Interface edits in a minibinder against DNA polymerase III subunit chi

The target is DNA polymerase III subunit chi from Sphaerotilaceae.

Target sequence: MTEVNFYTGVPDRQVYACRLLRKTQAAGLTVGIWGPMRLLERLDQTLWTFDPGEFLPHLLLRADTPAPLRERTPILLSDQLDALAGCQVLLNFEPGVPPGLERFERVLELVSTDAEQVAAGRGRFKAYKALGLTLNHHVMSA

Starting binder sequence: MIKIVRKEIESKGKNLLIEVLFDFDEGKANPQVIDLKTNKAIAGGSKLPLKEFKKIIRKLASNPKAPKSVKVIKEIVDEVLGPN

Predicted structure:
Amino acid sequence: MTEVNFYTGVPDRQVYACRLLRKTQAAGLTVGIWGPMRLLERLDQTLWTFDPGEFLPHLLLRADTPAPLRERTPILLSDQLDALAGCQVLLNFEPGVPPGLERFERVLELVSTDAEQVAAGRGRFKAYKALGLTLNHHVMSA
Amino acid sequence: MIKIVRKEIESKGKNLLIEVLFDFDEGKANPQVIDLKTNKAIAGGSKLPLKEFKKIIRKLASNPKAPKSVKVIKEIVDEVLGPN
């Protein structure tokens, strides 16, 4: 059954996402990142330079991405949720609950202190709870 | 024209395939470092414009603690695109 990890009070979602991706990579898990293309392009750039001297294996998916490249890469970014369905973990950057989330072992949710993100995050939290999913809530201190 | 440079190295007990793709038609490039035992990437990235790719790789490789694979990627980039 899909488990949801909620991280709230996150000062910078981009920075914290990189930390989570490093952890999931170390655990040998595959991650799909779903969100609006503008956010994904920014995260794609950050993943190149987040670690000094090395970089996490990542790929922003395009329509022409070769299948072998996609299959070898454990961190995939796409604005098309179905393109990420083979991943074990979903990192959600959309304001709504991912449709068909049961396809993933785990969903990661990052909520900043921004009022719009807080409101949308509360909506998703309630929806996950109403679905009866296991929720692990982590509150980040300022 | 697409140019692919491949090198196999041993690093920290792993046999790695380094693959750098240069897409001169699009003016972009990207690397992968593949663990040959698992056939999974342990480093890699999306295509970047050639000038930006060169700048990023040189910056990463300038760290004395950068993995051997990153330094080999820098050597490949310098050979194909020229040093700055």

Every structure and binding outcome here is a prediction, with no laboratory measurement behind it.

The first candidate carries I42F in the binder's fourth strand, and computed binding drops sharply. Ile42 only grazes target Gln25, Phe55 and Pro57, and the new ring merely brushes Gln25 and Pro57. Binder Ala66 also loses contact with target Gly53. The ring may fit poorly here, though such light contacts do not explain so large a loss. The starting design remains the parent sequence, on which subsequent edits are made.

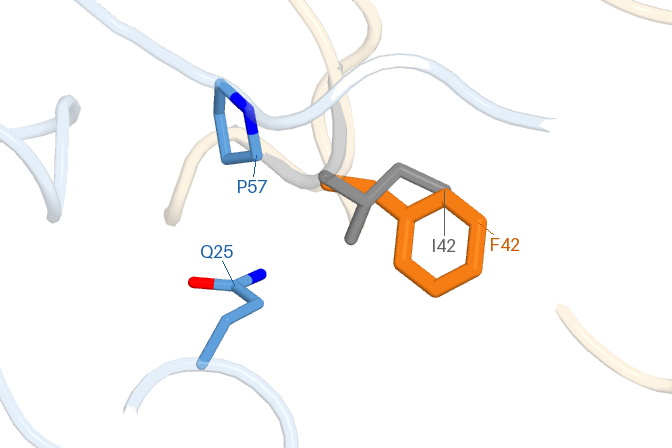
I42F beside target Gln25 and Pro57, with the old side chain in gray, the new one in orange and target residues in blue. Only one of the repeated predictions is pictured each time, with dashes for its possible hydrogen bonds; some don't hold up in repeat predictions, and the text doesn't count them.

A43R, one position along, leaves computed binding about where it was. Arginine keeps the alanine's contact with target Phe55 and adds a salt bridge to target Glu54. The cost of desolvating and ordering a long charged side chain may cancel that attraction. The edit is not kept.

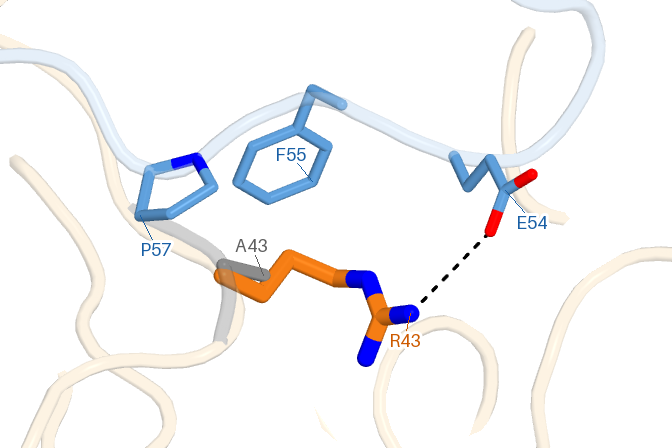
A43R with target Glu54, Phe55 and Pro57.

L60H, in the binder's first helix, is expected to enhance affinity. Leucine rests against target Gly53 and Phe55. Histidine extends this packing across target Pro52 to Phe55 and hydrogen bonds to the target backbone at Trp48, Gly53 and Glu54. A polar ring plausibly suits this loop because it can satisfy backbone groups that leucine can only cover. Binder Ile57 and Val70 also reach target Phe55, and the backbone of binder Ser46 bonds to target Trp48, although binder Gly44 loses its bond to the backbone of target His58. L60H joins the parent sequence.

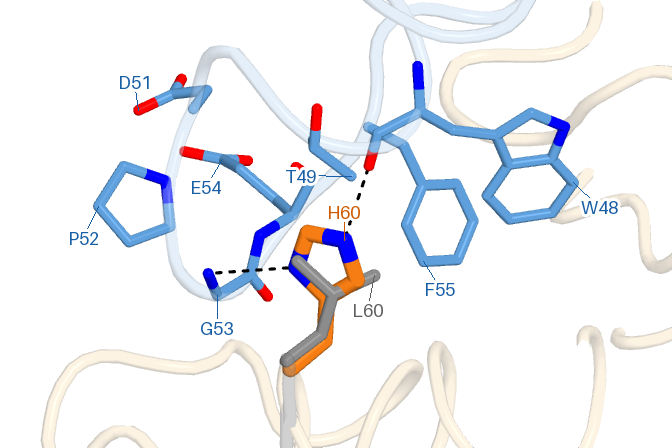
L60H among target Trp48, Thr49, Asp51, Pro52, Gly53, Glu54 and Phe55.

With the loop edit A66L, the candidate is less likely to bind, by the model. Ala66 sits against target Gly53, whereas leucine finds no lasting partner. Binder Asn63 and Pro67 gain contacts with that target loop, but binder Val70 leaves target Phe55, suggesting that the larger residue disturbs the local fit. Alanine stays.

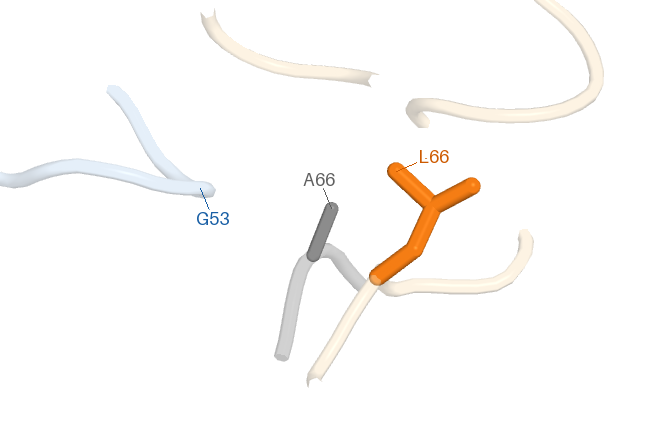
A66L next to target Gly53.

Computed binding goes down with A41R in the fourth strand. Ala41 makes a backbone-to-backbone hydrogen bond with target Arg72. Arginine preserves it, packs against target Leu69, Arg72 and Thr73, and bonds to Thr73 and the target His58 backbone. However, binder Glu19 loses its salt bridge to Arg72, and binder Gln32 loses its hold on Leu69 and Arg72. The added contacts seem to displace more useful ones, and the edit is dropped.

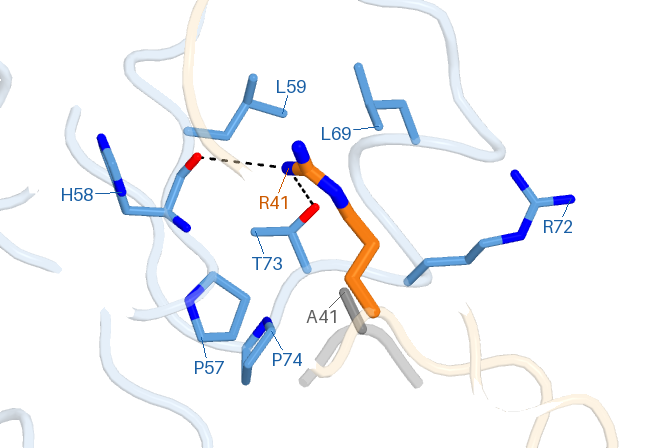
A41R with target Pro57, His58, Leu59, Leu69, Arg72, Thr73 and Pro74.

A41Y, at the same position, is expected to reduce affinity greatly. Tyrosine also retains the backbone bond and lies against target Leu69, Arg72 and Thr73. Again the binder's Glu19 salt bridge disappears, now along with its Gln32 hydrogen bonds to Arg72 and Thr73. Both substitutions suggest that bulk here crowds the neighboring polar network, and the parent sequence keeps Ala41.

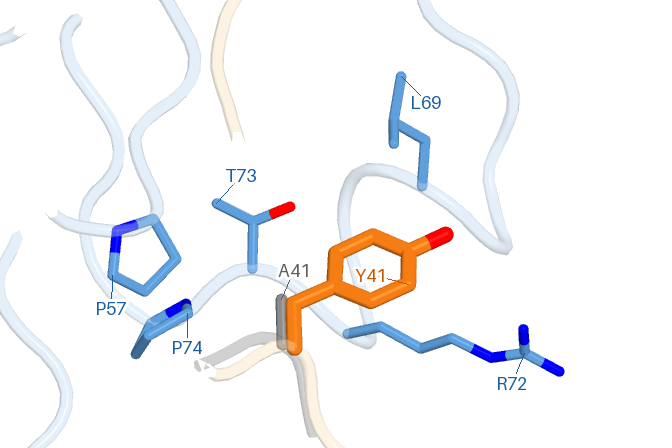
A41Y with target Pro57, Leu69, Arg72, Thr73 and Pro74.

The next candidate combines E19Y and P31W, in the second and third strands, and is far less likely to bind, by the model. In the parent sequence, Glu19 pairs with target Arg72 and Pro31 nestles against target Trp48 and Phe55. The edited binder cannot be placed reliably, so its contacts are unknown. Lost charge pairing and an oversized ring are both possible causes. Neither edit is retained.

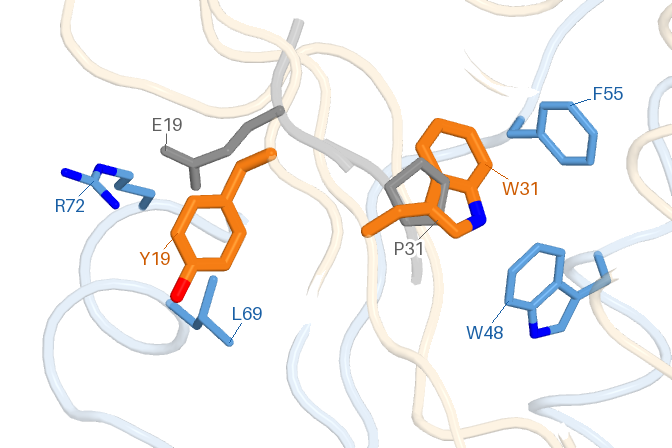
P31W and E19Y with target Trp48, Phe55, Leu69 and Arg72.

K55S, in the first helix, makes no appreciable difference to computed binding. Neither lysine nor serine keeps any contact with the target, which fits the outcome. The parent sequence is unchanged.

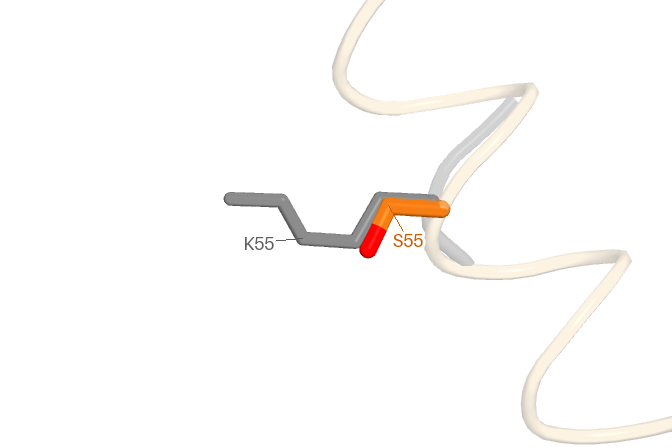
K55S, with no target residue near enough to be drawn.

Expected affinity holds roughly steady with the loop edit E26V. Valine gives up the salt bridge from Glu26 to target Arg62, but binder Lys28 and Lys47 also cease to sit near that positive charge. Lost attraction and relieved repulsion may balance. The edit is set aside.

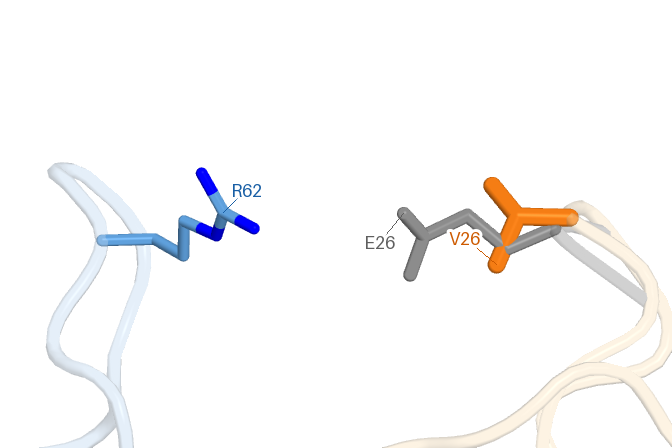
E26V near target Arg62.

Together, the strand edits P31I and K40H lower computed binding. Isoleucine meets target Trp48 and Phe55 as proline does. Lys40 lies along target Arg72 and bonds to the backbone of target Glu71, while histidine only skims Arg72. Other contacts rearrange: binder Ile56 reaches target Thr49, binder Phe53 leaves Trp48, and binder His60 trades its bond to the target backbone at Gly53 for one at Asp51. The loss cannot be assigned to either edit alone, and both are discarded.

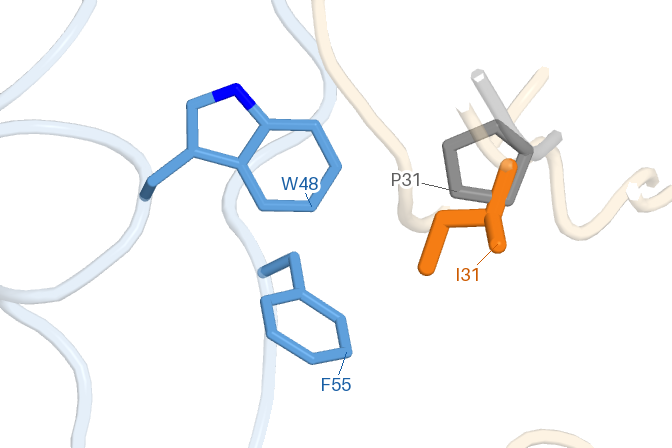
P31I against target Trp48 and Phe55.

Pairing E19R with the loop edit L48M is expected to reduce affinity. Methionine takes over the leucine's contact with target Trp48, while Arg19 forfeits the salt bridge to target Arg72 and finds no replacement. The binder backbone loses its Ser46 bond to Trp48 and regains its Gly44 bond to the target His58 backbone. Charge reversal is a plausible cause, but it is not tested separately. Neither edit goes forward.

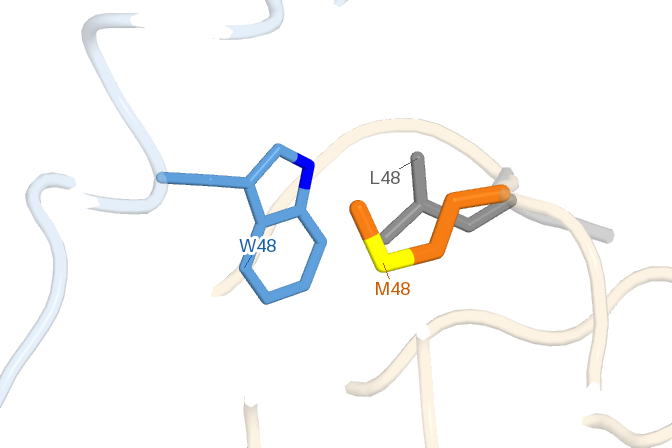
L48M beside target Trp48.

A candidate with the strand edits K28E and A41S is about as likely to bind as the parent sequence, by the model. Glu28 turns a like-charge approach to target Arg62 into a salt bridge, but binder Glu26 loses its own, so the arginine in effect swaps partners. Ser41 keeps the backbone bond with target Arg72, while binder Gln32 loses its bond to target Thr73. A small residue appears tolerable at position 41, at least in this pair, which is not adopted.

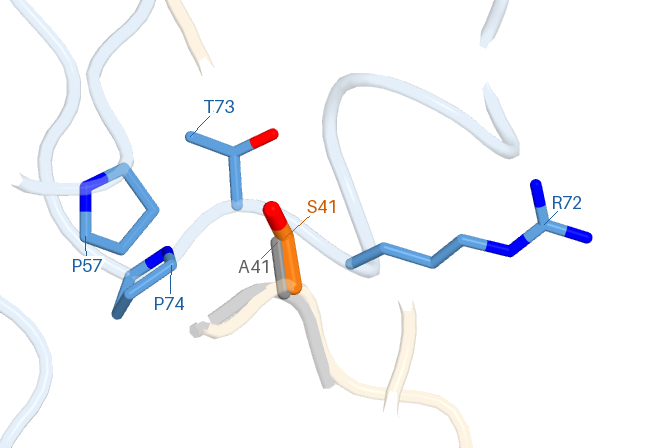
A41S with target Pro57, Arg72, Thr73 and Pro74.

G44I, in the fourth strand, sends computed binding steeply down. Glycine bonds to target His58 through its backbone. Isoleucine pairs with the His58 backbone and adds packing against target Pro57, Leu69 and Thr73, yet the binder's Glu19 and Glu26 salt bridges break and its Gln32 leaves Leu69. Making room for a side chain probably shifts the binder's sheet. Glycine remains.

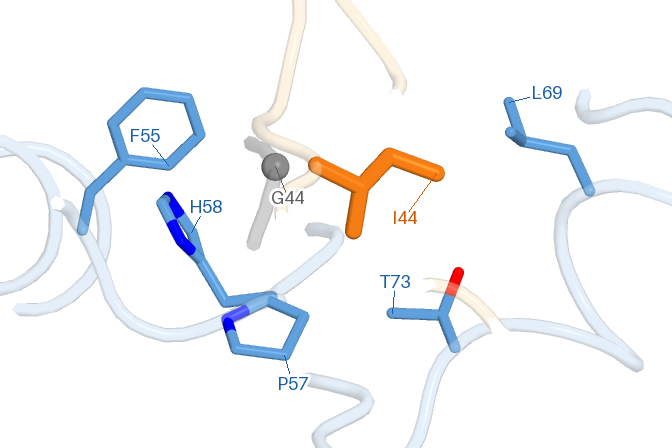
G44I among target Phe55, Pro57, His58, Leu69 and Thr73.

N39G, earlier in that strand, has little effect on expected affinity. Asparagine leans on target Arg72 and glycine hardly reaches it, so this contact seems dispensable. The edit is not carried forward.

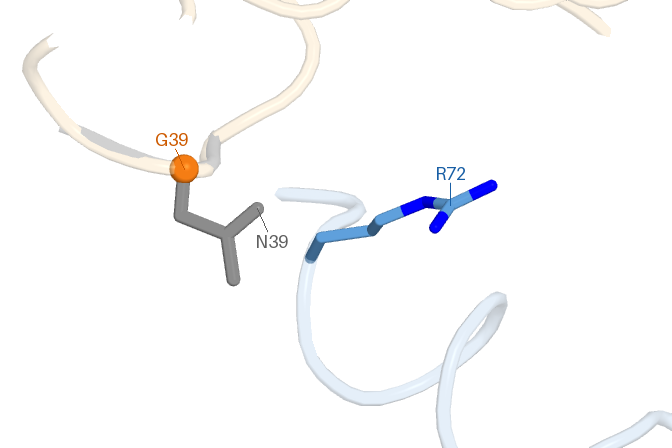
N39G near target Arg72.

With A43Q, the candidate is more likely to bind, by the model. Glutamine contacts target Phe55 as alanine does, and binder Asn63 newly meets target Pro52. A longer neutral side chain may settle against this loop without the cost of arginine's charge, although the small change in contacts explains little. The parent sequence now carries L60H and A43Q.

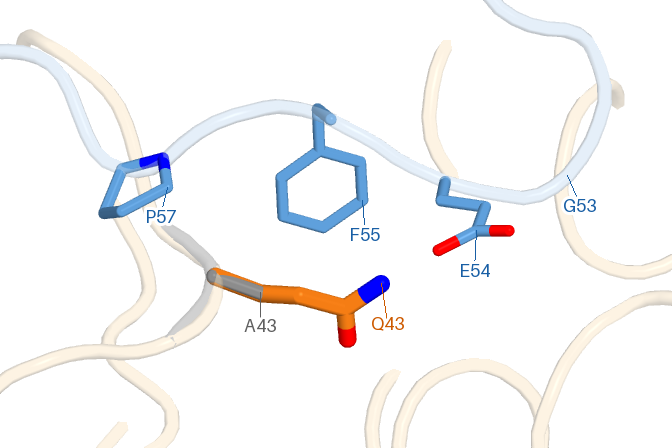
A43Q with target Gly53, Glu54, Phe55 and Pro57.

I57T, in the first helix, brings computed binding down. Ile57 presses against target Phe55, but the smaller, more polar threonine makes no stable contact. Binder Ile73 reaches Phe55 instead, apparently without making up for the lost hydrophobic cover. Ile57 is retained.

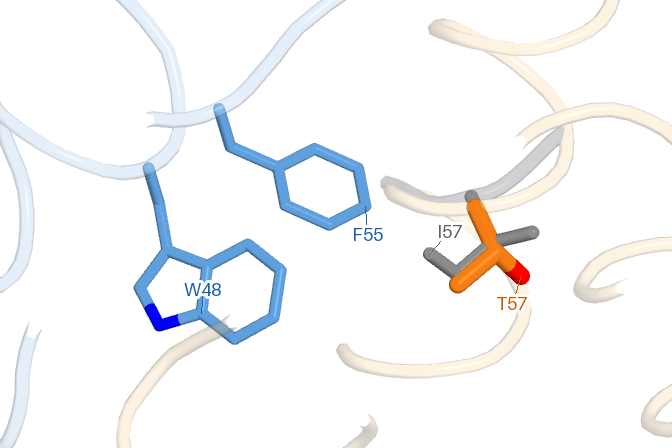
I57T with target Trp48 and Phe55.

The loop edit S46E is expected to reduce affinity severely. Through its side chain and backbone, Ser46 hydrogen bonds with target Asp44, Trp48, His58 and Leu60. Of these partners glutamate keeps only Leu60, and it adds a salt bridge to target Arg62. Binder Glu26 loses its bridge to that arginine, and binder Gln32 loses its bonds to target Arg72 and Thr73. A small hydroxyl likely suits this spot better than a long acid near the target's acidic Asp44. Serine stays.

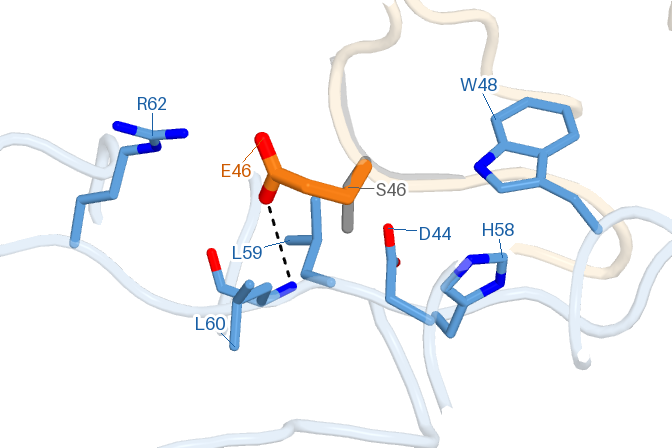
S46E among target Asp44, Trp48, His58, Leu59, Leu60 and Arg62.

Combining Q32E in the third strand with G44Y makes the candidate much less likely to bind, by the model. Gln32 touches target Leu69 and bonds to target Arg72 and Thr73, whereas glutamate engages only Arg72, forming a salt bridge. Tyr44 pairs with the target His58 backbone and spreads over target Pro57, His58, Leu59 and Leu69. The binder's Glu19 and Glu26 salt bridges vanish, as with G44I, which points to crowding at position 44, though Q32E may contribute. Both edits are dropped.

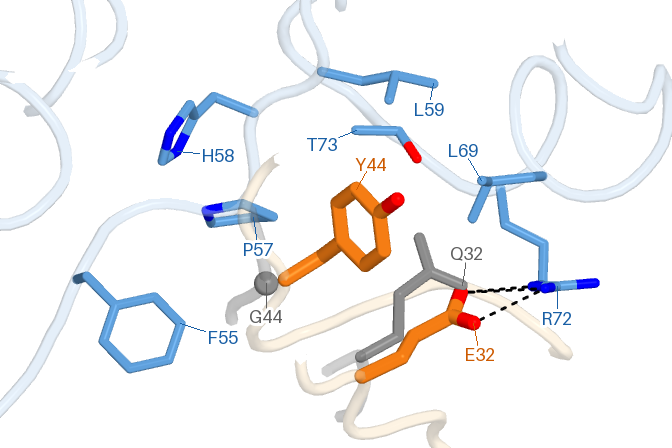
G44Y and Q32E with target Phe55, Pro57, His58, Leu59, Leu69, Arg72 and Thr73.

With N30L and K40M, in the third and fourth strands, computed binding goes up. Asn30 scarcely reaches target Leu69, while leucine packs against it. Methionine gives up the lysine's bond to the target Glu71 backbone but stays on target Arg72 and extends to target Pro74. Both add nonpolar contact with no loss seen elsewhere, which may account for the gain, though their shares cannot be separated. Both are kept.

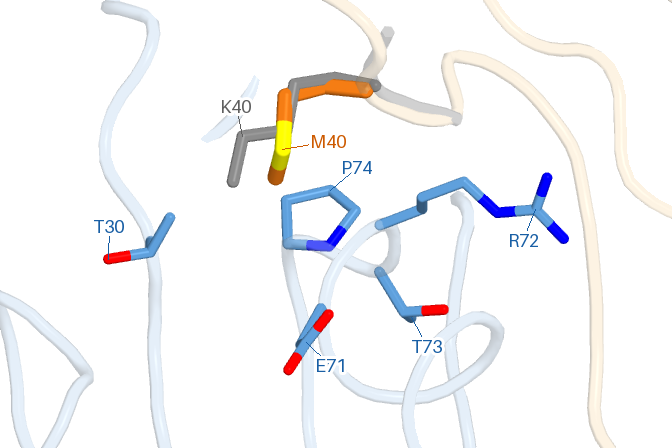
K40M with target Thr30, Glu71, Arg72, Thr73 and Pro74.

The best design overall carries N30L, K40M, A43Q and L60H. Its computed binding is far above that of the starting design, and its interface is predicted with confidence.

Final binder sequence: MIKIVRKEIESKGKNLLIEVLFDFDEGKALPQVIDLKTNMAIQGGSKLPLKEFKKIIRKHASNPKAPKSVKVIKEIVDEVLGPN

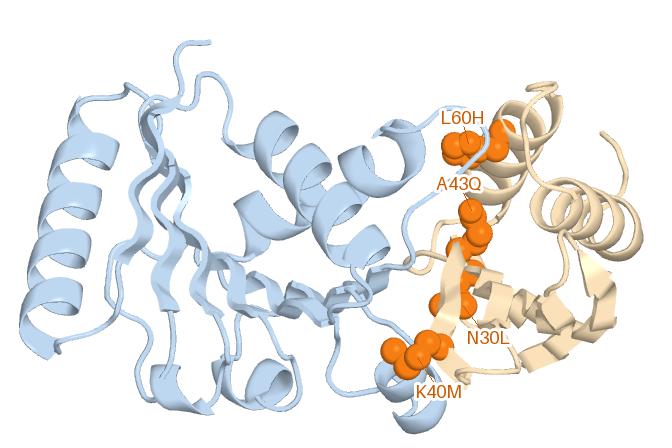
The whole final complex, with the target in pale blue, the binder in pale orange and side chains that differ from the start as orange spheres.

The predictions favor a binder that covers target Trp48 and Phe55 with hydrophobic side chains, here Pro31, Leu48, Phe53, Ile56, Ile57 and Val70. Along the target loop from Pro52 to Phe55, they prefer histidine at binder position 60, where it can both pack and bond to backbone, with neutral glutamine at 43 and small alanine at 66. Nonpolar residues at binder positions 30 and 40, tested only together, appear to suit target Leu69 and Pro74.

They also favor an intact polar network: binder Glu19 paired with target Arg72, binder Gln32 bonded to target Arg72 and Thr73, and binder Ser46 reaching target Asp44 and the nearby backbone. That argues for a small residue at binder position 41, glycine at 44 and serine at 46. The binder edits to avoid, by these predictions, are added bulk at those positions, phenylalanine at 42 and a smaller polar residue at 57. New salt bridges bring no computed gain in these candidates, and extra packing is favored when the polar network around target Arg72 survives it.